# Substitutions in a nanobody directed at an SRPBCC family protein

The starting design is a 121-residue nanobody (VHH) modelled against an SRPBCC family protein from Actinomycetota. All structures and binding outcomes here are computed, and none has been tested by experiment.

Target sequence: MGRVHVRAHGAVPPERFVAALTDFGAGREEIWGNSDPRHLAVHDRGETWAEVTEGSAAGGVWQRLRYDWSVPDEVTLEVLDSNAFGAGSRWTYRVESDGAGGCHVDLTIERVPTTTRGRVLDTLLGLGGGAWFARDLRRSLRRLESASRTPA

Starting nanobody: QVQLVETGGGSVQAGDSLTLSCAASERISSLNALGWYRQVPGKEREPVAALGVDGGNTNYADSVEGRFTISRDNAKNTMYLRMSSLKPEDTAVYYCAAPRMPRRYSYYLYWGQGTQVTVSS

Numbering is sequential along each chain rather than by an antibody scheme. Target residues are always identified as such, and all others belong to the nanobody.

CDR3 makes most of the initial contacts, reaching from the target's helical residues V120, L121, L124 and F133 to its strand residues E54 and W91. A33 in CDR1 and N59 in CDR2 rest on target L124 and L127 respectively, while framework residues Y37 and W111 meet target V120. Each round modifies the template, meaning the best design so far, and is compared with it.

## 1. P99L + R103S + R104I

These CDR3 substitutions together are predicted to improve binding. L99 keeps the proline's contact with target L124 and adds target L125. R103 lay near target R139 and R143, and R104 near target R28, so replacing both probably relieves charge repulsion. S103 only brushes the surface, whereas I104 packs against target Y93, F133 and D136 and makes backbone hydrogen bonds to target W91 and D136.

The individual contributions cannot be separated, and all three substitutions enter the template.

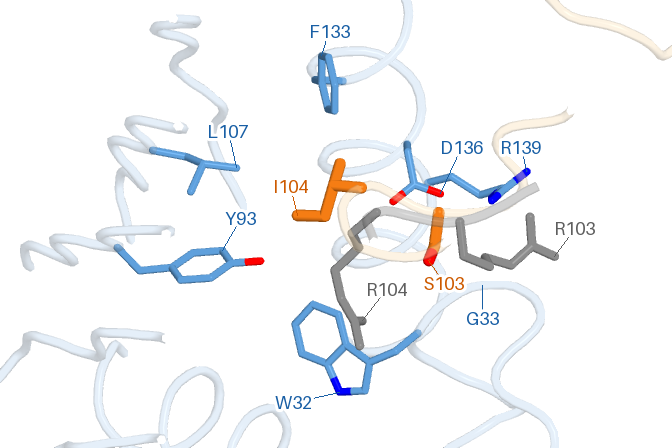
R104I and R103S are shown near target W32, Y93, F133, D136 and R139, with old side chains in gray, new ones in orange and target residues in blue. Here and below, any dashes link polar atoms that lie close in one sampled model; the description keeps to bonds found in a majority of the models.

## 2. Y107D

Predicted affinity falls sharply with Y107D. The CDR3 tyrosine lies against target V61, F85, W91, L121, L125 and F133, and its backbone hydrogen-bonds to that of target V61. Aspartate retains only the contact with target L125. A short, charged side chain appears poorly suited to this hydrophobic pocket, and Y107 stays.

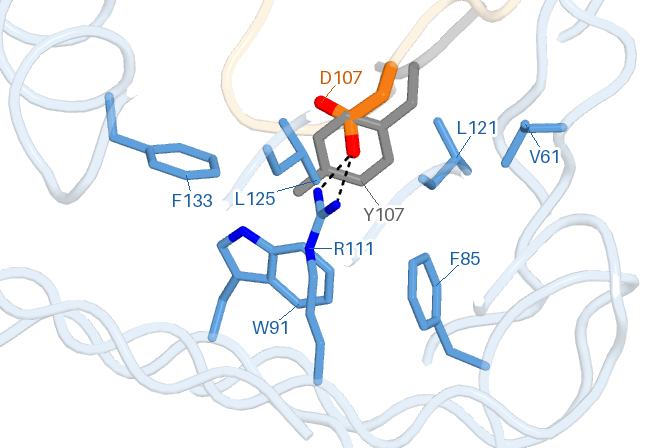
Y107D is shown among target V61, F85, W91, L121, L125 and F133.

## 3. L109F

The calculation strongly disfavors L109F. Leucine at this CDR3 position fits against target R117, V120 and L121. Phenylalanine keeps target V120 and reaches target L124, but leaves the other two. Both side chains are hydrophobic, so shape is the likelier problem. The template is unchanged.

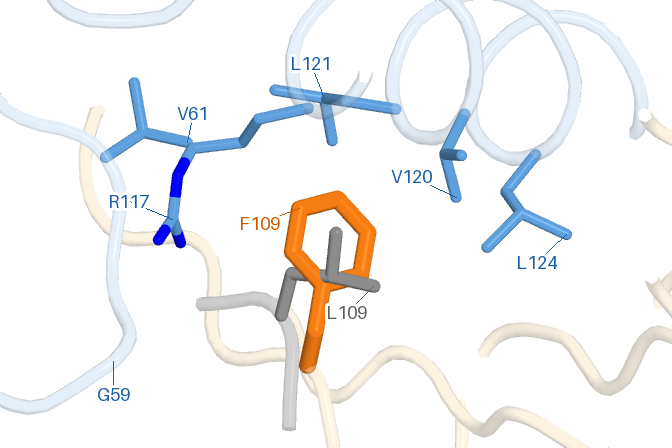
L109F is shown beside target R117, V120, L121 and L124.

## 4. L109W

With tryptophan at the same position, computed binding goes down steeply. W109 touches target R117 and L121 but loses target V120. Elsewhere in CDR3, Y105 shifts from target E54 to N34, P102 leaves target N34, and Y107 leaves target W91. The bulky ring may displace the loop, and leucine is retained.

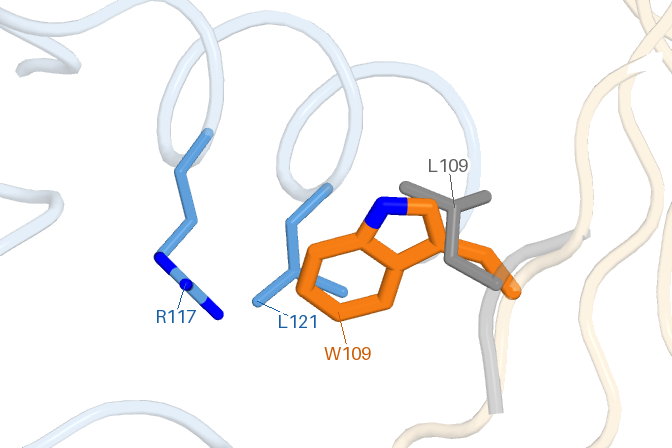
L109W is shown with target R117 and L121, the old nanobody being superposed on the new pose.

## 5. Y110L

Y110L is predicted to impair binding severely. This CDR3 tyrosine only grazes target G59, and leucine makes no lasting contact. Y108 even gains a hydrogen bond to the backbone of target A57, so the contacts do not explain the result. Y110 may help support the loop's conformation, and it remains in the template.

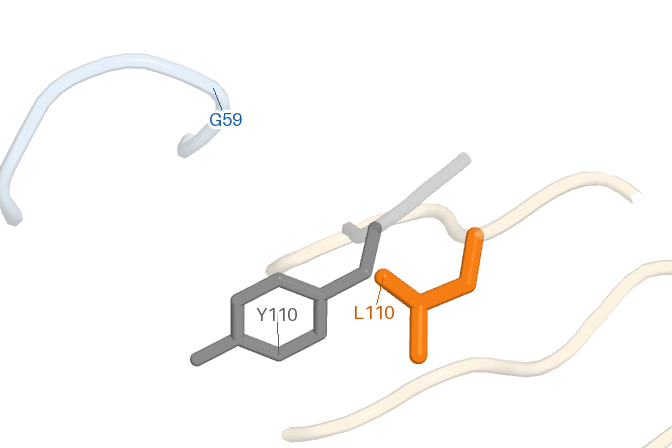
Y110L is shown next to target G59.

## 6. I104F

Predicted affinity falls when I104 becomes phenylalanine. The ring packs against target Q63, F85, W91, W132 and F133, but the isoleucine's contacts with target Y93 and D136 disappear. The backbone also gives up its hydrogen bonds to target W91 and D136 for one to target N34. The larger side chain seems to reseat the tip of CDR3 less favorably, so I104 is kept.

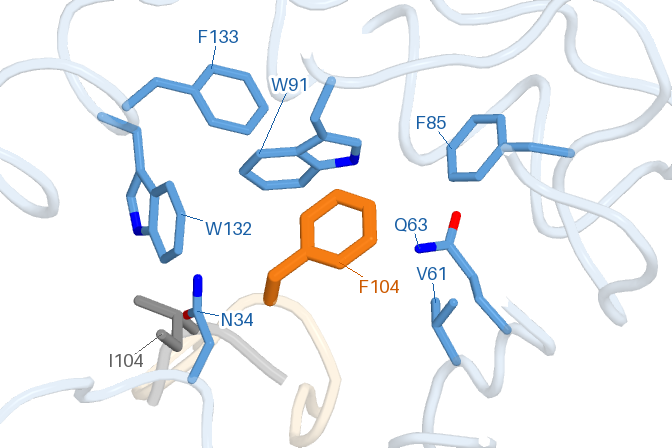
I104F is shown with target N34, Q63, F85, W91, W132 and F133, the old nanobody being superposed on the new pose.

## 7. Y108K

Y108K is heavily disfavored by the calculation. The CDR3 tyrosine lightly touches target G59 and G60, while lysine finds no stable partner. I104 also loses its packing and hydrogen bond with target D136, and Y107 loses target F133. These changes suggest that Y108 helps position its neighbors, and the substitution is dropped.

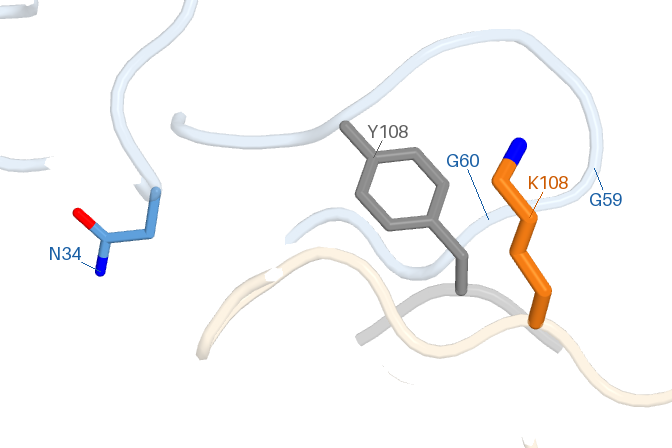
Y108K is shown near target N34, G59 and G60.

## 8. G52A

Computed binding goes up with G52A in CDR2. Glycine makes only glancing contact with target L127, and alanine extends this to target W132. The added methyl group may fill a small hydrophobic gap or stiffen the backbone, although contacts this light settle neither explanation. A52 joins the template.

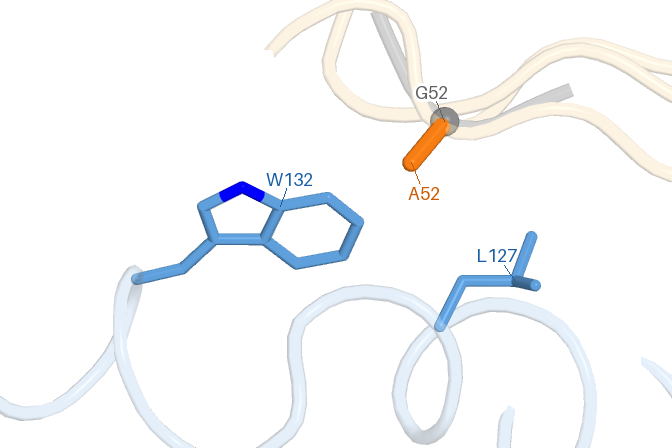
G52A is shown beside target L127 and W132.

## 9. M101L + S106N + Y107M

This CDR3 combination is predicted to impair binding. M101 spans target L125, W132 and F133, whereas leucine reaches only target W132. M107 preserves the backbone hydrogen bond to target V61 and touches target W91, but loses the tyrosine's packing on target F85, L121 and F133. N106 gains a hydrogen bond to target S56, where serine had only skimmed target N34.

Reduced hydrophobic packing is a plausible cause, though no single substitution can be blamed. None is carried forward.

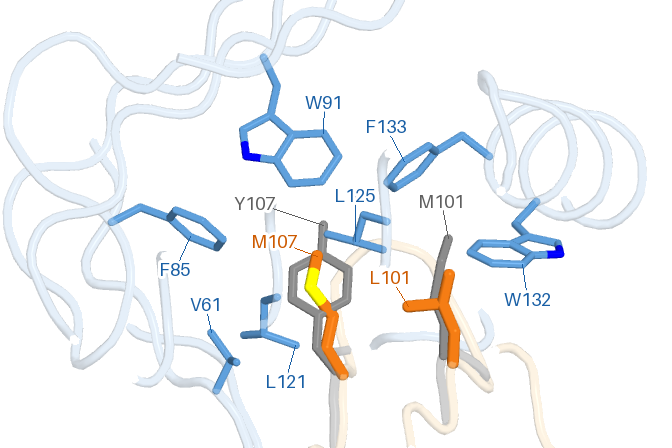
Y107M and M101L are shown with target V61, F85, L121, L125, W132 and F133.

## 10. A50V + S103T + Y108W

Predicted affinity falls for this set. In CDR2, V50 packs against target T123, L124 and L127, where alanine made only slight contact. T103 adds target N34 to the serine's contact with target G33. W108 moves from target G60 to S56, with which it forms a hydrogen bond. The mostly expanded contacts offer no clear reason for the decline, and the template stays as it is.

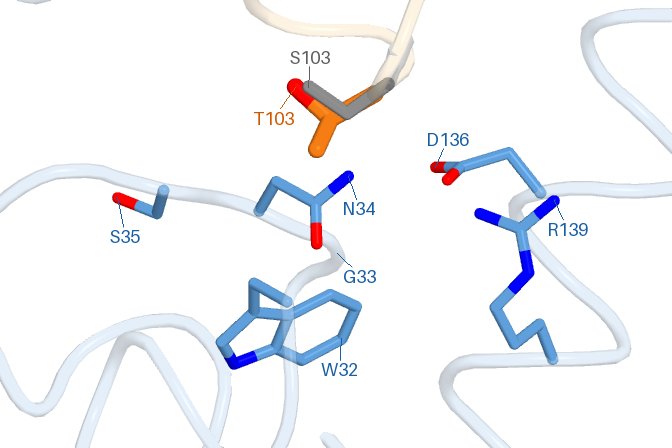
S103T is shown near target W32, G33, N34 and D136.

## 11. Y105T

The calculation favors Y105T in CDR3. The tyrosine's hydrogen bond to target Y93 gives way to a threonine hydrogen bond to target E54, a backbone hydrogen bond to target Q63 and packing on target W91. Neighboring I104 gains a backbone hydrogen bond to target W91 and contact with target L107, and A52 settles onto target W132, although Y107 leaves target L121.

A compact hydroxyl-bearing side chain probably lets the loop sit more snugly against the target's strands. T105 is adopted.

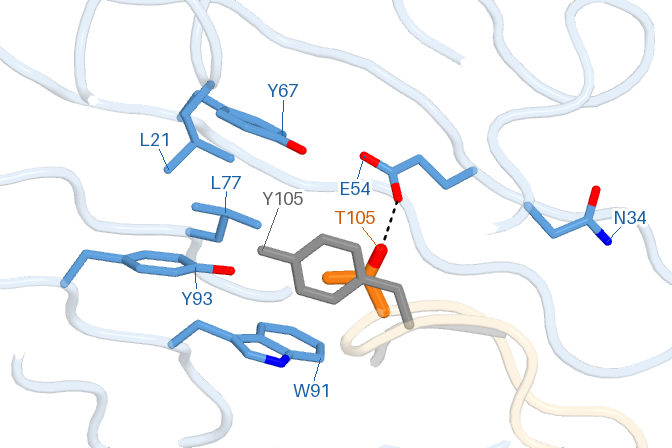
Y105T is shown with target N34, E54, W91 and Y93.

## 12. L109N

Computed binding goes down with L109N. Asparagine hydrogen-bonds to target R117 and still touches target L121, but lacks the leucine's packing on target V120. The polar contact apparently does not make up for a poorer fit to this largely nonpolar helix face. L109 is kept.

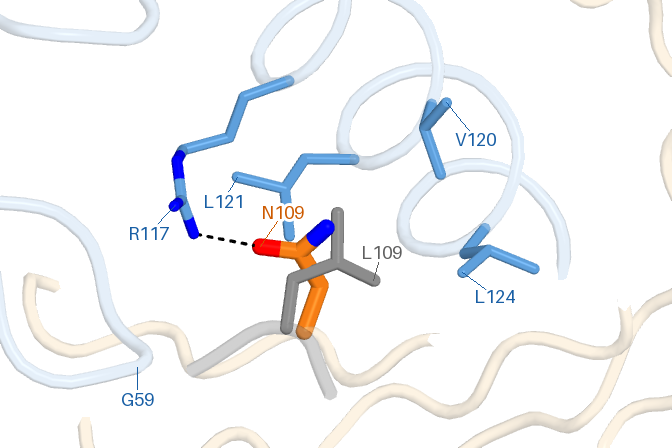
L109N is shown beside target R117, V120 and L121.

## 13. L99Y

L99Y causes a large fall in predicted affinity. Tyrosine keeps the leucine's contacts with target L124 and L125 and adds target L121 and W132. However, A52 loses target W132, M101 loses target L125 and Y108 loses target G60. The ring likely crowds out its neighbors, and the template retains leucine.

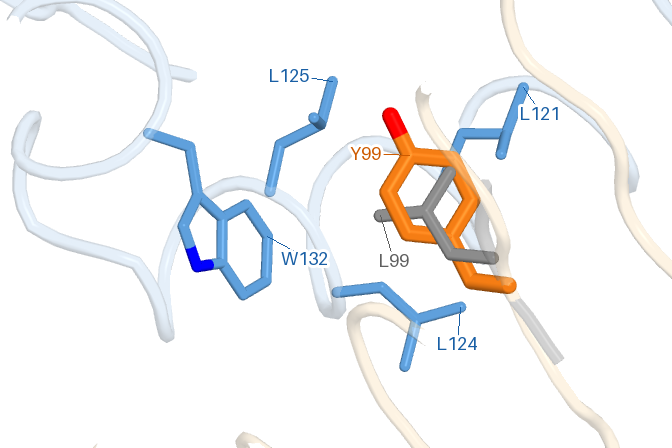
L99Y is shown among target L121, L124, L125 and W132.

## 14. L34D + S103K + L109I

These substitutions are strongly disfavored by the calculation. In CDR1, D34 puts a charge near target L124 and L127, though like leucine it makes little contact. K103 rests on target S35, where serine had brushed target G33 and D136. I109 keeps target V120 and L121 and gains a backbone hydrogen bond with target G59, but loses target R117. I104 also loses its hydrogen bond to target W91 and its packing on target L107.

Either new charge or the altered branching at 109 could be responsible, and all three are discarded.

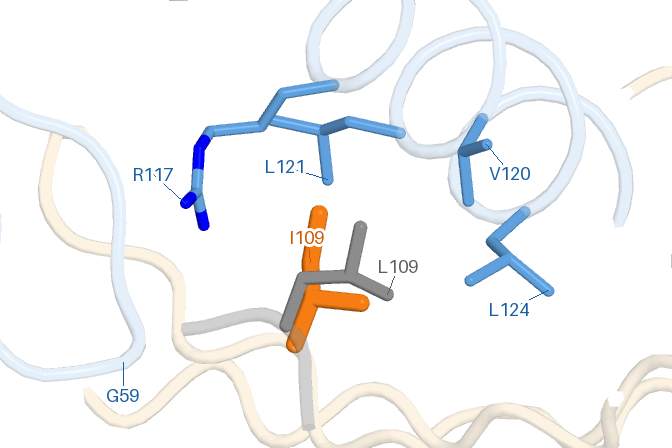
L109I is shown with target G59, R117, V120 and L121.

## 15. L99I

Predicted affinity is essentially unchanged by L99I. Isoleucine preserves the packing on target L124 and L125 and adds target L121, without the losses that accompanied tyrosine. The site appears to accept either medium-sized aliphatic residue, and L99 remains.

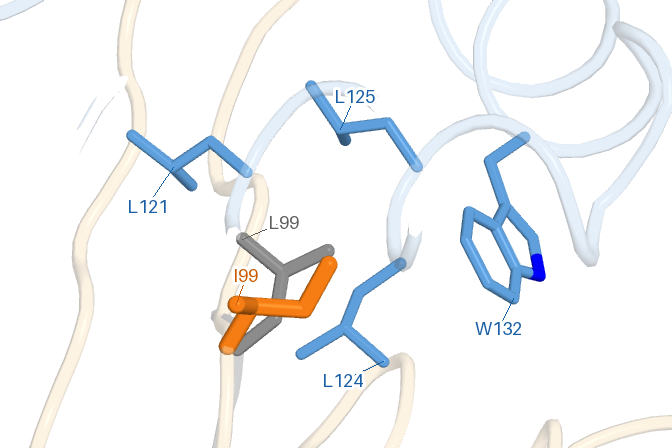
L99I is shown near target L121, L124, L125 and W132.

## Final design and target preferences

The best design is the template from round 11, carrying G52A + P99L + R103S + R104I + Y105T. It is predicted to bind far better than the start, with a confidently modelled interface.

Final nanobody: QVQLVETGGGSVQAGDSLTLSCAASERISSLNALGWYRQVPGKEREPVAALAVDGGNTNYADSVEGRFTISRDNAKNTMYLRMSSLKPEDTAVYYCAALRMPSITSYYLYWGQGTQVTVSS

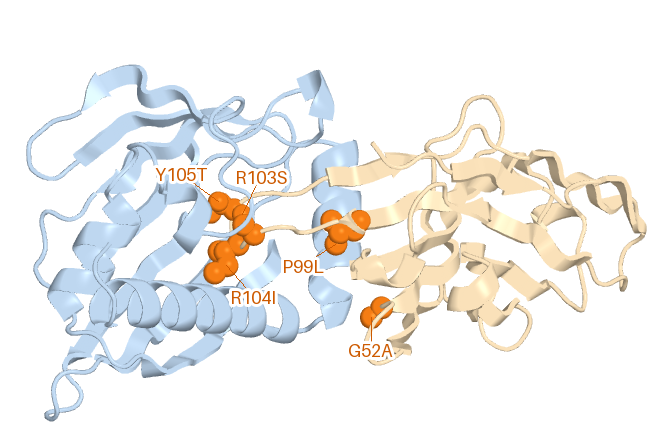
The whole final complex is shown with the target in pale blue, the nanobody in pale orange and side chains that differ from the start as orange spheres.

The predictions favor a closely fitted, mainly hydrophobic CDR3. Tyrosine at 107 fills the pocket around target V61, F85, W91 and F133. Leucine at 109 covers target R117, V120 and L121, while leucine or isoleucine at 99 covers target L124 and L125. M101 and a small A52 in CDR2 meet target W132.

At the loop tip, the calculation prefers isoleucine at 104 and threonine at 105, which combine compact packing with hydrogen bonds to target E54, Q63, W91 and D136. Y108 and Y110 are worth keeping despite their sparse contacts.

The predictions argue against aromatic rings at 99, 104 and 109, asparagine at 109, aspartate at 107 and lysine at 108. Positive charge at 103 and 104, near the target's arginines, is probably also best avoided, although it was only tested in combination. Extra contacts alone do not reliably raise predicted affinity, particularly when they come at the expense of existing packing or backbone hydrogen bonds.